The target is subunit F of a V-type ATP synthase from an unclassified Candidatus Aminicenantes, or possibly one domain of that protein.

Target sequence: MREAKIAVISPEKSAYFFRLLGFKVFCPQNQSEVREKLRTLEEEKVVVCLLHQSFLSETKDIIEELRSKTFPIILLFSSYQDALDALREWVVETTLKITGSHELISKRQKNEST

The binder is a helical minibinder of 67 residues.

Starting design: MSEVVYEALQILKNVKKSGLFSKEELDELESIVEELVENEDDEEKSMKKFFELGSLIISIVMEKKNQ

In silico complex, binder last:
């Protein structure tokens, strides 16, 4: 199976546009559903979860628990473009770090300062 | 050339140099990059392939480290 799973958790159904990129999209109706979904991501073998920042205050404890595990990685977002930019930057940084290269770390620092 | 194409090519170069990946894994990753380059003009499809590339690389390495 080529595709790894990327999930999106958002309060707005407009997030379904992420499905065009092959992401799994969830639009929970309440905080209990957000917490439940976050706990199932590991079992679903989700690699990265894009979590809308509006859910942060109710999920900090679960996010901390997930930080001790290999997957999923939680990335926060506020908008569609913001999410794509954050995910893209994270992909570049992470792939280079785990393959032992630090040359693009210098490029990342330059991009952040401009 | 788009930034995602540039980044994908740099990622693939480092993946090959790392020695962390089997021939089968490298073939799969190269195929994804080839599709990404072929579809450079289709922003949606090239972005989809870019995220497919990145998440697959990360999944492979993290699974091996977890072993």
């Amino acid at each position: 199976m080529r595709e790894a799973k990327i999930a999106v958790i958002s309060p707005e159904k407009s997030a379904y546009f992420f499905r065009l990129l092959g992401f799994k999209v969830f639009c929970p109706q309440n905080q209990s559903e957000v917490r439940e979904k976050l706990r199932t991501l590991e079992e679903e073998k989700v690699v990265v979860c894009l979590l809308h920042q509006s859910f942060l205050s109710e999920t900090k404890d679960i996010i901390e628990e997930l930080r001790s595990k290999t997957f999923p990685i939680i990335l926060l977002f506020s908008s569609y473009q913001d999410a794509l930019d954050a995910l893209r930057e994270w992909v570049v940084e992470t792939t280079l770090k785990i393959t032992g290269s630090h040359e693009l770390i210098s490029k990342r620092q330059k991009n952040e300062s401009t | 050339m788009s930034e995602v194409v540039y980044e994908a090519l740099q990622i693939l170069k480092n993946v090959k140099k790392s020695g962390l990946f089997s021939k089968e894994e490298l073939d799969e990753l190269e195929s994804i990059v080839e599709e990404l380059v072929e579809n450079e003009d289709d922003e949606e499809k090239s972005m989809k392939k870019f995220f497919e590339l990145g998440s697959l690389i990360i999944s492979i390495v993290m699974e091996k480290k977890n072993q």

The site is largely hydrophobic. It takes in the target's N-terminal residues and the strand bearing I6, a patch formed by L20, L21 and F23, a loop carrying T70 and F71, and a helical stretch from L84 to T99 that includes the charged R88. The binder meets it mainly with helices 1 and 3. All structures and binding outcomes here are computational predictions, not experimental measurements.

The starting design is the first working design, and the first variant makes V15L in its helix 1, where valine only grazes the target's T99. The modelled interaction gets weaker. Leucine reaches T99 no better, and although the binder's I58 picks up target F71, it loses T95, and the hydrogen bond from binder N66 to target T70 disappears. The larger side chain may nudge the helices out of position. V15 stays.

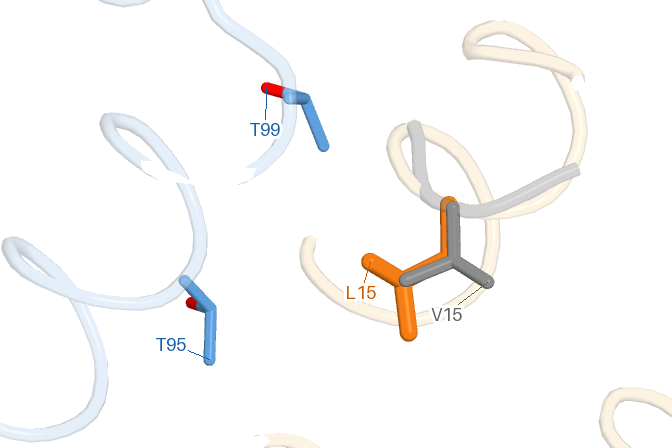
V15L beside target T95 and T99, with the old side chain in gray, the new one in orange and target residues in blue, as in all the close-ups. Here and below, any dashes link polar atoms that lie close in one sampled model; the text goes by what most predictions agree on, which may be fewer bonds.

E3D, F21H and M62F come together. Binder E3 forms a salt bridge with target R88, F21 rests against T99, and M62 lies on T70 and F71. The result is a weaker predicted interaction, and the set is dropped. The shorter aspartate hardly reaches R88, histidine makes no lasting contact, and F62 keeps methionine's partners. The lost salt bridge and the lost T99 contact are both plausible causes.

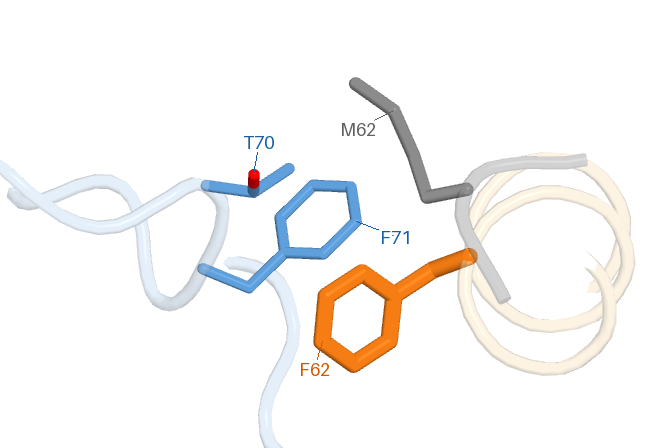
M62F next to target T70 and F71.

The next variant combines Y6F, E7I and S55K. In the binder, Y6 has no regular partner, E7 pairs with target R88 and touches V92, and S55 sits against I6. Modelled binding weakens, and none of the three is kept. F6 remains unengaged, I7 merely brushes R88 and V92, and K55 stretches across A4, K5 and I6. Losing a salt bridge may be costly, as may placing a positive charge beside the target's K5.

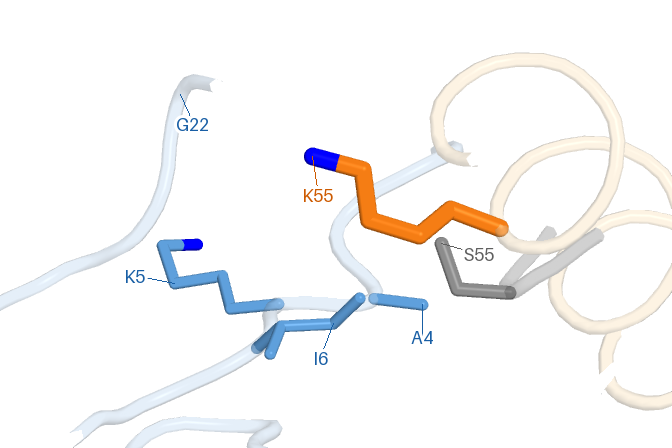
S55K with target A4, K5, I6 and G22.

E52A and L56M alter helix 3, where E52 makes no consistent contact and L56 leans on the target's R2. The modelled interaction is essentially unchanged, so the working design stands. Alanine is no more involved than glutamate was, and methionine only skims R2 and A4. Neither side chain seems to contribute much.

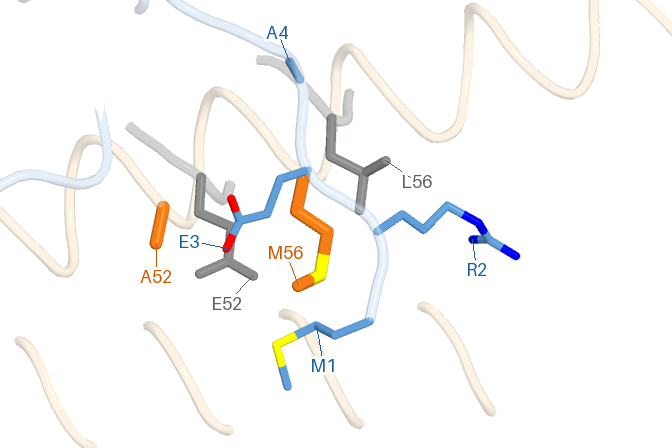
L56M and E52A near target M1, R2, E3 and A4.

S55L, made alone, replaces the small polar residue that touches the target's I6. The modelled interaction gets stronger, and this variant becomes the working design. Leucine covers A4 as well as I6. It probably fills a hydrophobic space that serine leaves partly empty, without the charge that lysine brings. The gain comes despite the loss of the hydrogen bond between binder N66 and target T70.

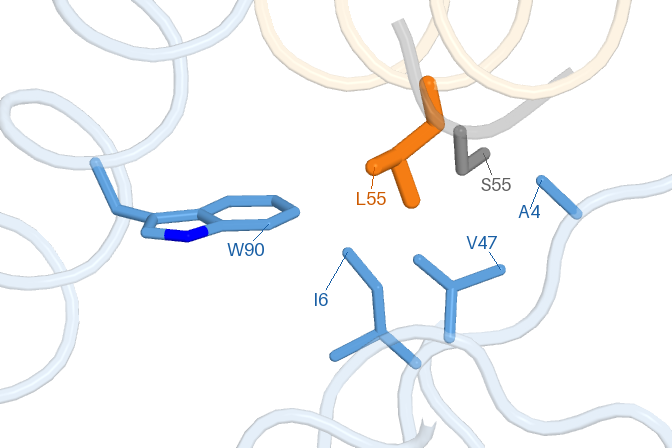
S55L among target A4, I6, V47 and W90.

E7Y and F50L change two binder residues around the target's R88. E7 makes the salt bridge and touches V92, while F50 lies against R88 and V91. Predicted binding falls, and both are discarded. Tyrosine keeps only V92, and leucine keeps only R88. Either loss could matter, since tyrosine cannot balance the arginine's charge and leucine offers less surface than a phenyl ring.

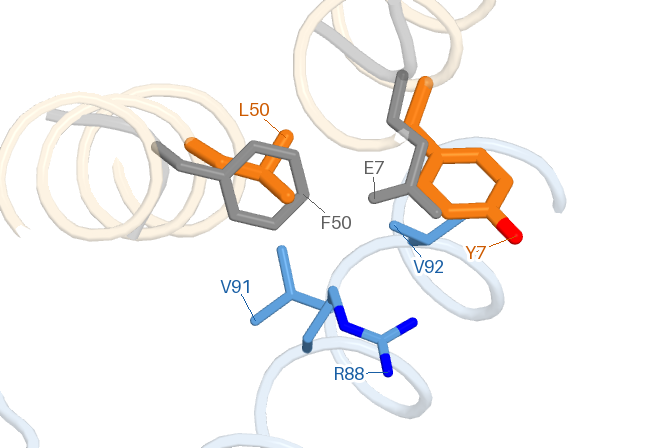
E7Y and F50L around target R88, V91 and V92.

S18L enlarges a helix 1 serine that sits against the target's T99. Here the modelled interaction becomes much weaker, and serine is retained. Leucine still touches T99, but other contacts in that region go: binder F21 leaves target T99, N14 leaves L96 and I57 leaves T95, although I11 gains T95. The likely explanation is a close approach with little spare room, where added bulk disturbs the neighbouring packing.

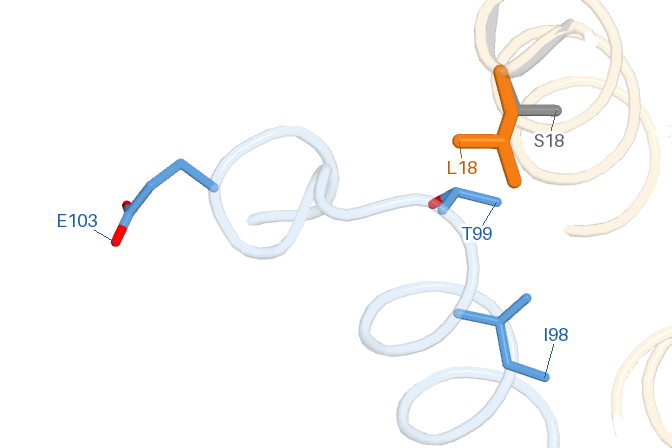
S18L near target I98, T99 and E103.

F51D is paired with Q67N. Binder F51 nestles among the target's F23, L84, L87 and R88, whereas the terminal Q67 has no persistent contact. The predicted interaction is far weaker, and the variant is set aside. The model cannot place this binder with confidence, so no new contacts can be described. F51D is the probable cause, though it is not isolated: it removes a large ring and offers a charge to a mostly hydrophobic pocket.

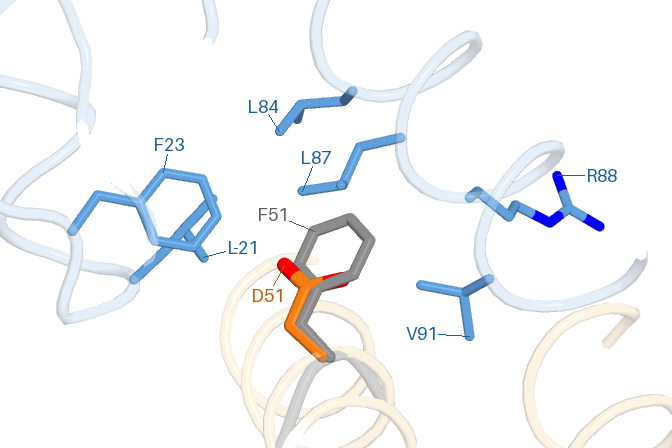
F51D, with the variant laid onto the earlier design's pose, among target L21, F23, L84, L87, R88 and V91.

F50L returns, now with E25D. Binder F50 spans target R88 and V91, and E25 in helix 2 lightly touches R2. The pair weakens the modelled interaction and is not adopted. D25 has no stable partner, and L50 again holds R88 but gives up V91. Seeing the same lost contact in two weaker variants suggests that the ring's reach matters, although F50L is never tested alone.

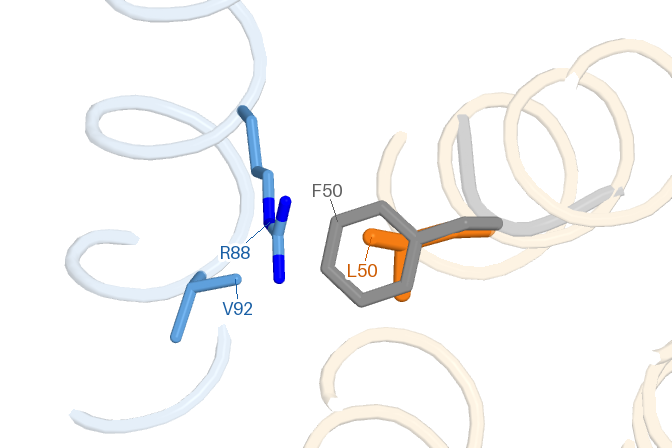
F50L by target R88 and V92, with the old binder laid onto the new pose.

M62E substitutes a charged residue for the methionine lying on the target's T70 and F71. Modelled binding strengthens, and E62 joins L55 in the working design. Glutamate keeps contact with F71, while a salt bridge from binder E28 to target R2 drops out. These contacts do not explain the gain. One possibility is that the position is partly exposed, letting glutamate's carbon chain touch the ring while its charge stays in water.

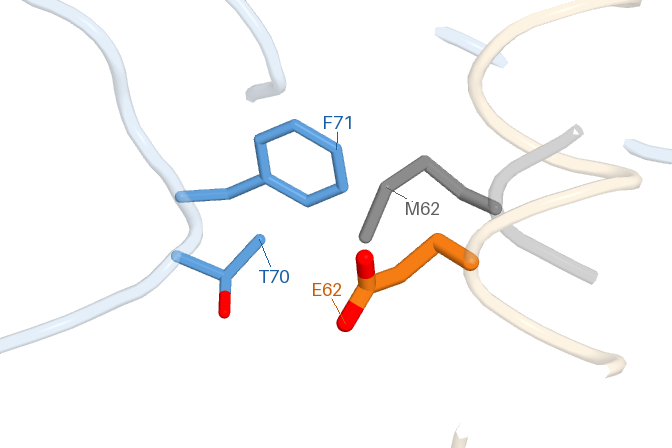
M62E beside target T70 and F71.

In the variant with N14L and E28N, both original residues have only faint contacts, binder N14 with target L96 and T99, and E28 with M1. The modelled interaction comes out weaker, and neither substitution is carried forward. Leucine reaches T99, S101, E103 and I105, while N28 has no regular partner. Binder E7 also loses target V92, and I57 loses T95. The new contacts may be worth little because they set a hydrophobic group among mostly polar neighbours, and removing the charge at 28 could also contribute.

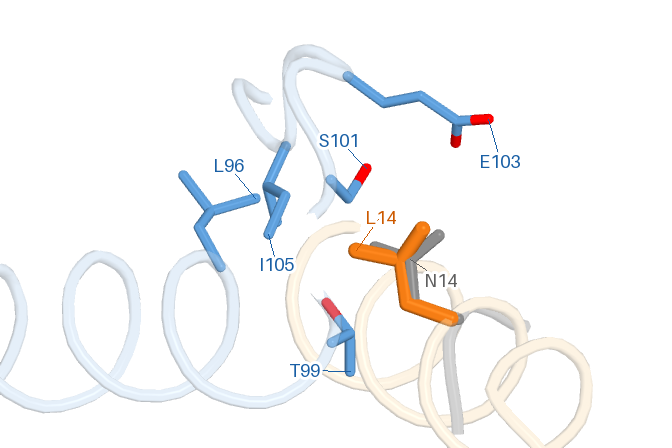
N14L with target L96, T99, S101, E103 and I105.

E44L, K45I and V61A all fall in helix 3. Binder E44 touches the target's L20, K45 has no lasting contact, and V61 meets I98. Together they give a stronger predicted interaction, and all three enter the working design. L44 covers both L20 and L21, I45 stays unengaged, and A61 still meets I98. Elsewhere, binder N14 settles against target T99 and S101, and the E28 salt bridge to R2 returns. Matching a leucine to two target leucines is an appealing explanation, but the credit belongs to the set.

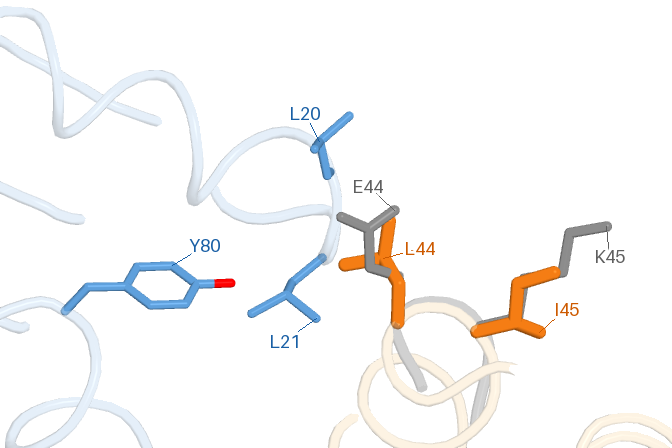
E44L and K45I near target L20, L21 and Y80.

L44I swaps that leucine, which rests on target L20 and L21, for its isomer. Predicted binding holds about level, and L44 remains. Isoleucine keeps L20 and trades L21 for F17. This patch appears to accept either shape of hydrophobic side chain.

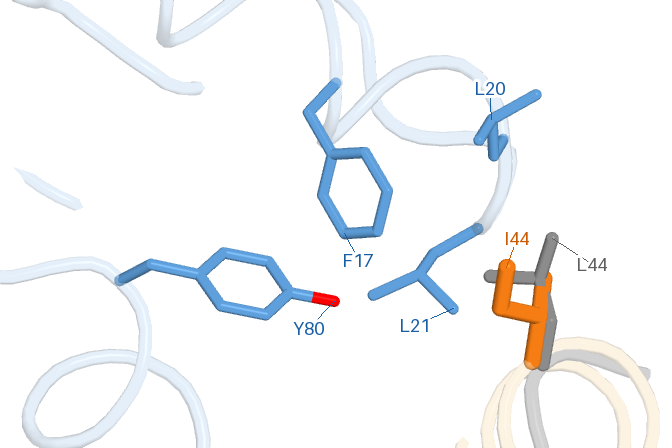
L44I against target F17, L20, L21 and Y80.

Another variant joins E7S, S18L and E28D. Binder E7 and E28 form salt bridges with target R88 and R2 respectively, and S18 touches T99. The modelled interaction weakens sharply, leaving the working design as it was. S7 no longer engages the target, D28 scarcely reaches R2, and L18 stays on T99 while binder N14 loses S101. S18L causes a large drop on its own in the earlier variant, so it may account for much of this one, with the two lost salt bridges possibly adding to it.

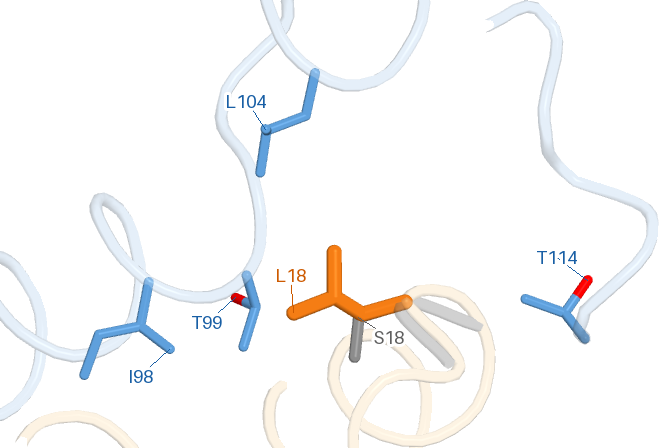
S18L near target I98, T99, L104 and T114, with the old binder laid onto the new pose.

E7Q comes with I58V. Binder E7 is paired with the target's R88, and I58 contacts F71, W90, T94, T95 and I98. The modelled interaction grows stronger, and both substitutions pass into the working design. Glutamine hydrogen-bonds to R88 and lies against V92 and I105. Valine retains only F71, while the neighbouring binder I57 gains I98. Unlike isoleucine, tyrosine or serine at position 7, glutamine preserves a polar link to the arginine, and the smaller valine may let helix 3 settle differently. Their separate effects are unknown.

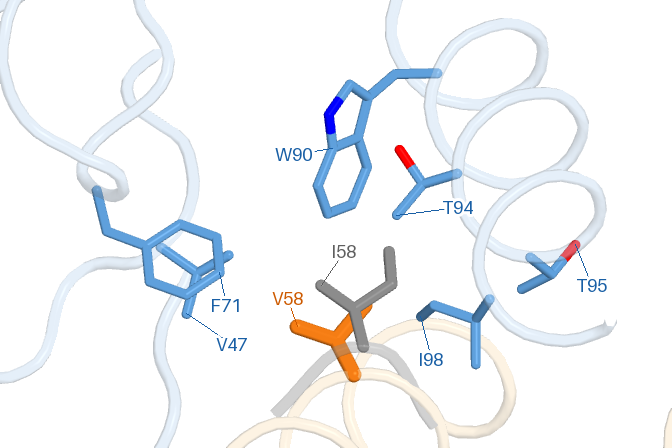
I58V among target V47, F71, W90, T94, T95 and I98.

E28A and L55A shorten two binder side chains. E28 has its salt bridge to target R2, and L55 sits against A4, I6 and V47. A much weaker modelled interaction follows, and the variant is dropped. A28 has no dependable contact, and A55 only brushes A4. Binder V58 gains target W90, T94 and I98, but Q7 loses its hydrogen bond to R88. Emptying the space at 55 is probably the larger problem, given the predicted gain from leucine alone, though the lost salt bridge may add to it.

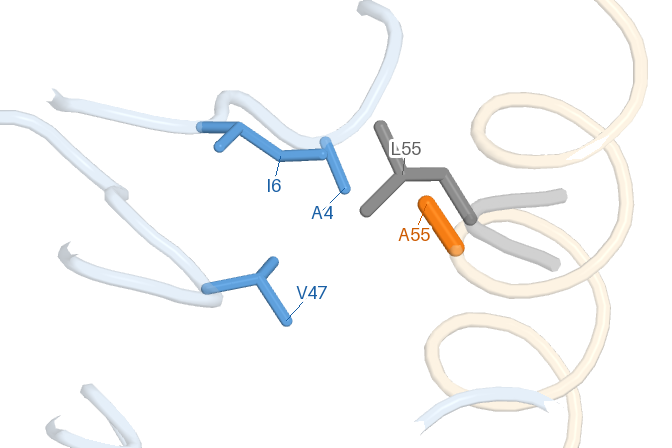
L55A facing target A4, I6 and V47.

Y6F and M47F introduce two phenylalanines. Binder Y6 now rests on the target's I105, and M47 has marginal contact with L21, L84 and R88. There is no appreciable change in the modelled interaction, and neither is kept. F6 shifts to S106 and K107, and F47 meets L84. The variant seems to exchange peripheral contacts for others of similar value.

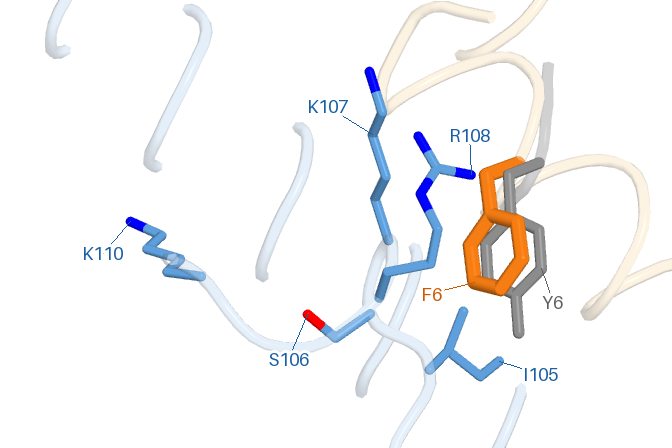
Y6F alongside target I105, S106, K107, R108 and K110.

Q7L and V58F replace the binder glutamine that hydrogen-bonds to target R88 and touches V92 and I105, and the valine that touches F71. The predicted interaction gets weaker, so Q7 and V58 stay. Leucine still lies against R88 and V92 but cannot make the hydrogen bond. Phenylalanine spreads over V47, F71, I73, W90, T94 and I98. That wider contact may reflect crowding, or its benefit may be outweighed by the loss at position 7.

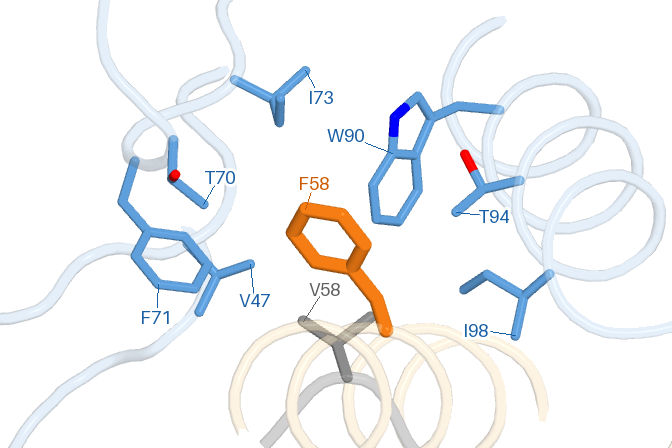
V58F among target V47, T70, F71, I73, W90, T94 and I98.

The best design overall is the working design carrying E7Q, E44L, K45I, S55L, I58V, V61A and M62E. Its modelled interaction is far stronger than that of the starting design, and its interface is predicted with confidence.

Final design: MSEVVYQALQILKNVKKSGLFSKEELDELESIVEELVENEDDELISMKKFFELGLLIVSIAEEKKNQ

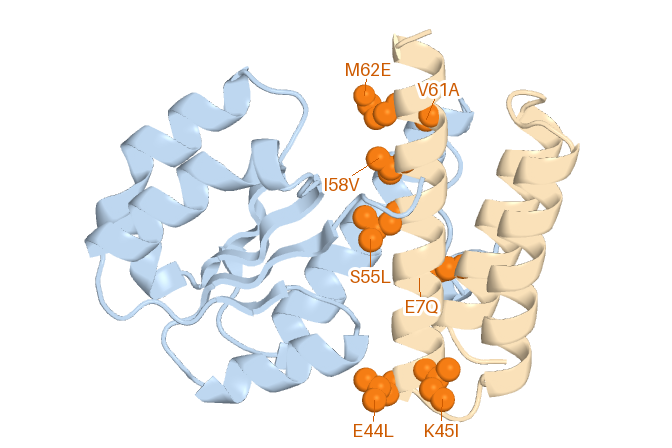
The whole final complex, with the target in pale blue, the binder in pale orange and the side chains that differ from the start as orange spheres.

For this target, the predictions favor a hydrophobic face along the binder's helix 3. F51 occupies the pocket formed by target F23, L84, L87 and R88, with F50 beside it spanning R88 and V91. Leucine at 55 covers A4, I6 and V47, and is the clearest case of a predicted gain from better packing. Leucine or isoleucine at 44 suits the patch around L20. Farther along the helix, modest side chains suffice, with V58 against F71 and A61 against I98, although each arrives with other substitutions. At 62, glutamate is preferred to methionine.

Outside helix 3, the predictions favor a long polar residue at binder position 7, glutamine or glutamate, that can bond to the target's R88, and a small serine at 18 against T99. Glutamate at 28, within reach of R2, looks worth keeping, though it is never changed alone.

The predictions argue against added bulk at 15 and especially 18 and, on the evidence of combined substitutions, against a charge at 51, alanine or lysine at 55, a smaller side chain at 50, and any residue at 7 that gives up the polar link to R88. A side chain that touches more of the target is not enough by itself, since the variants with L14 and F58 both widen their contact and still give a weaker modelled interaction.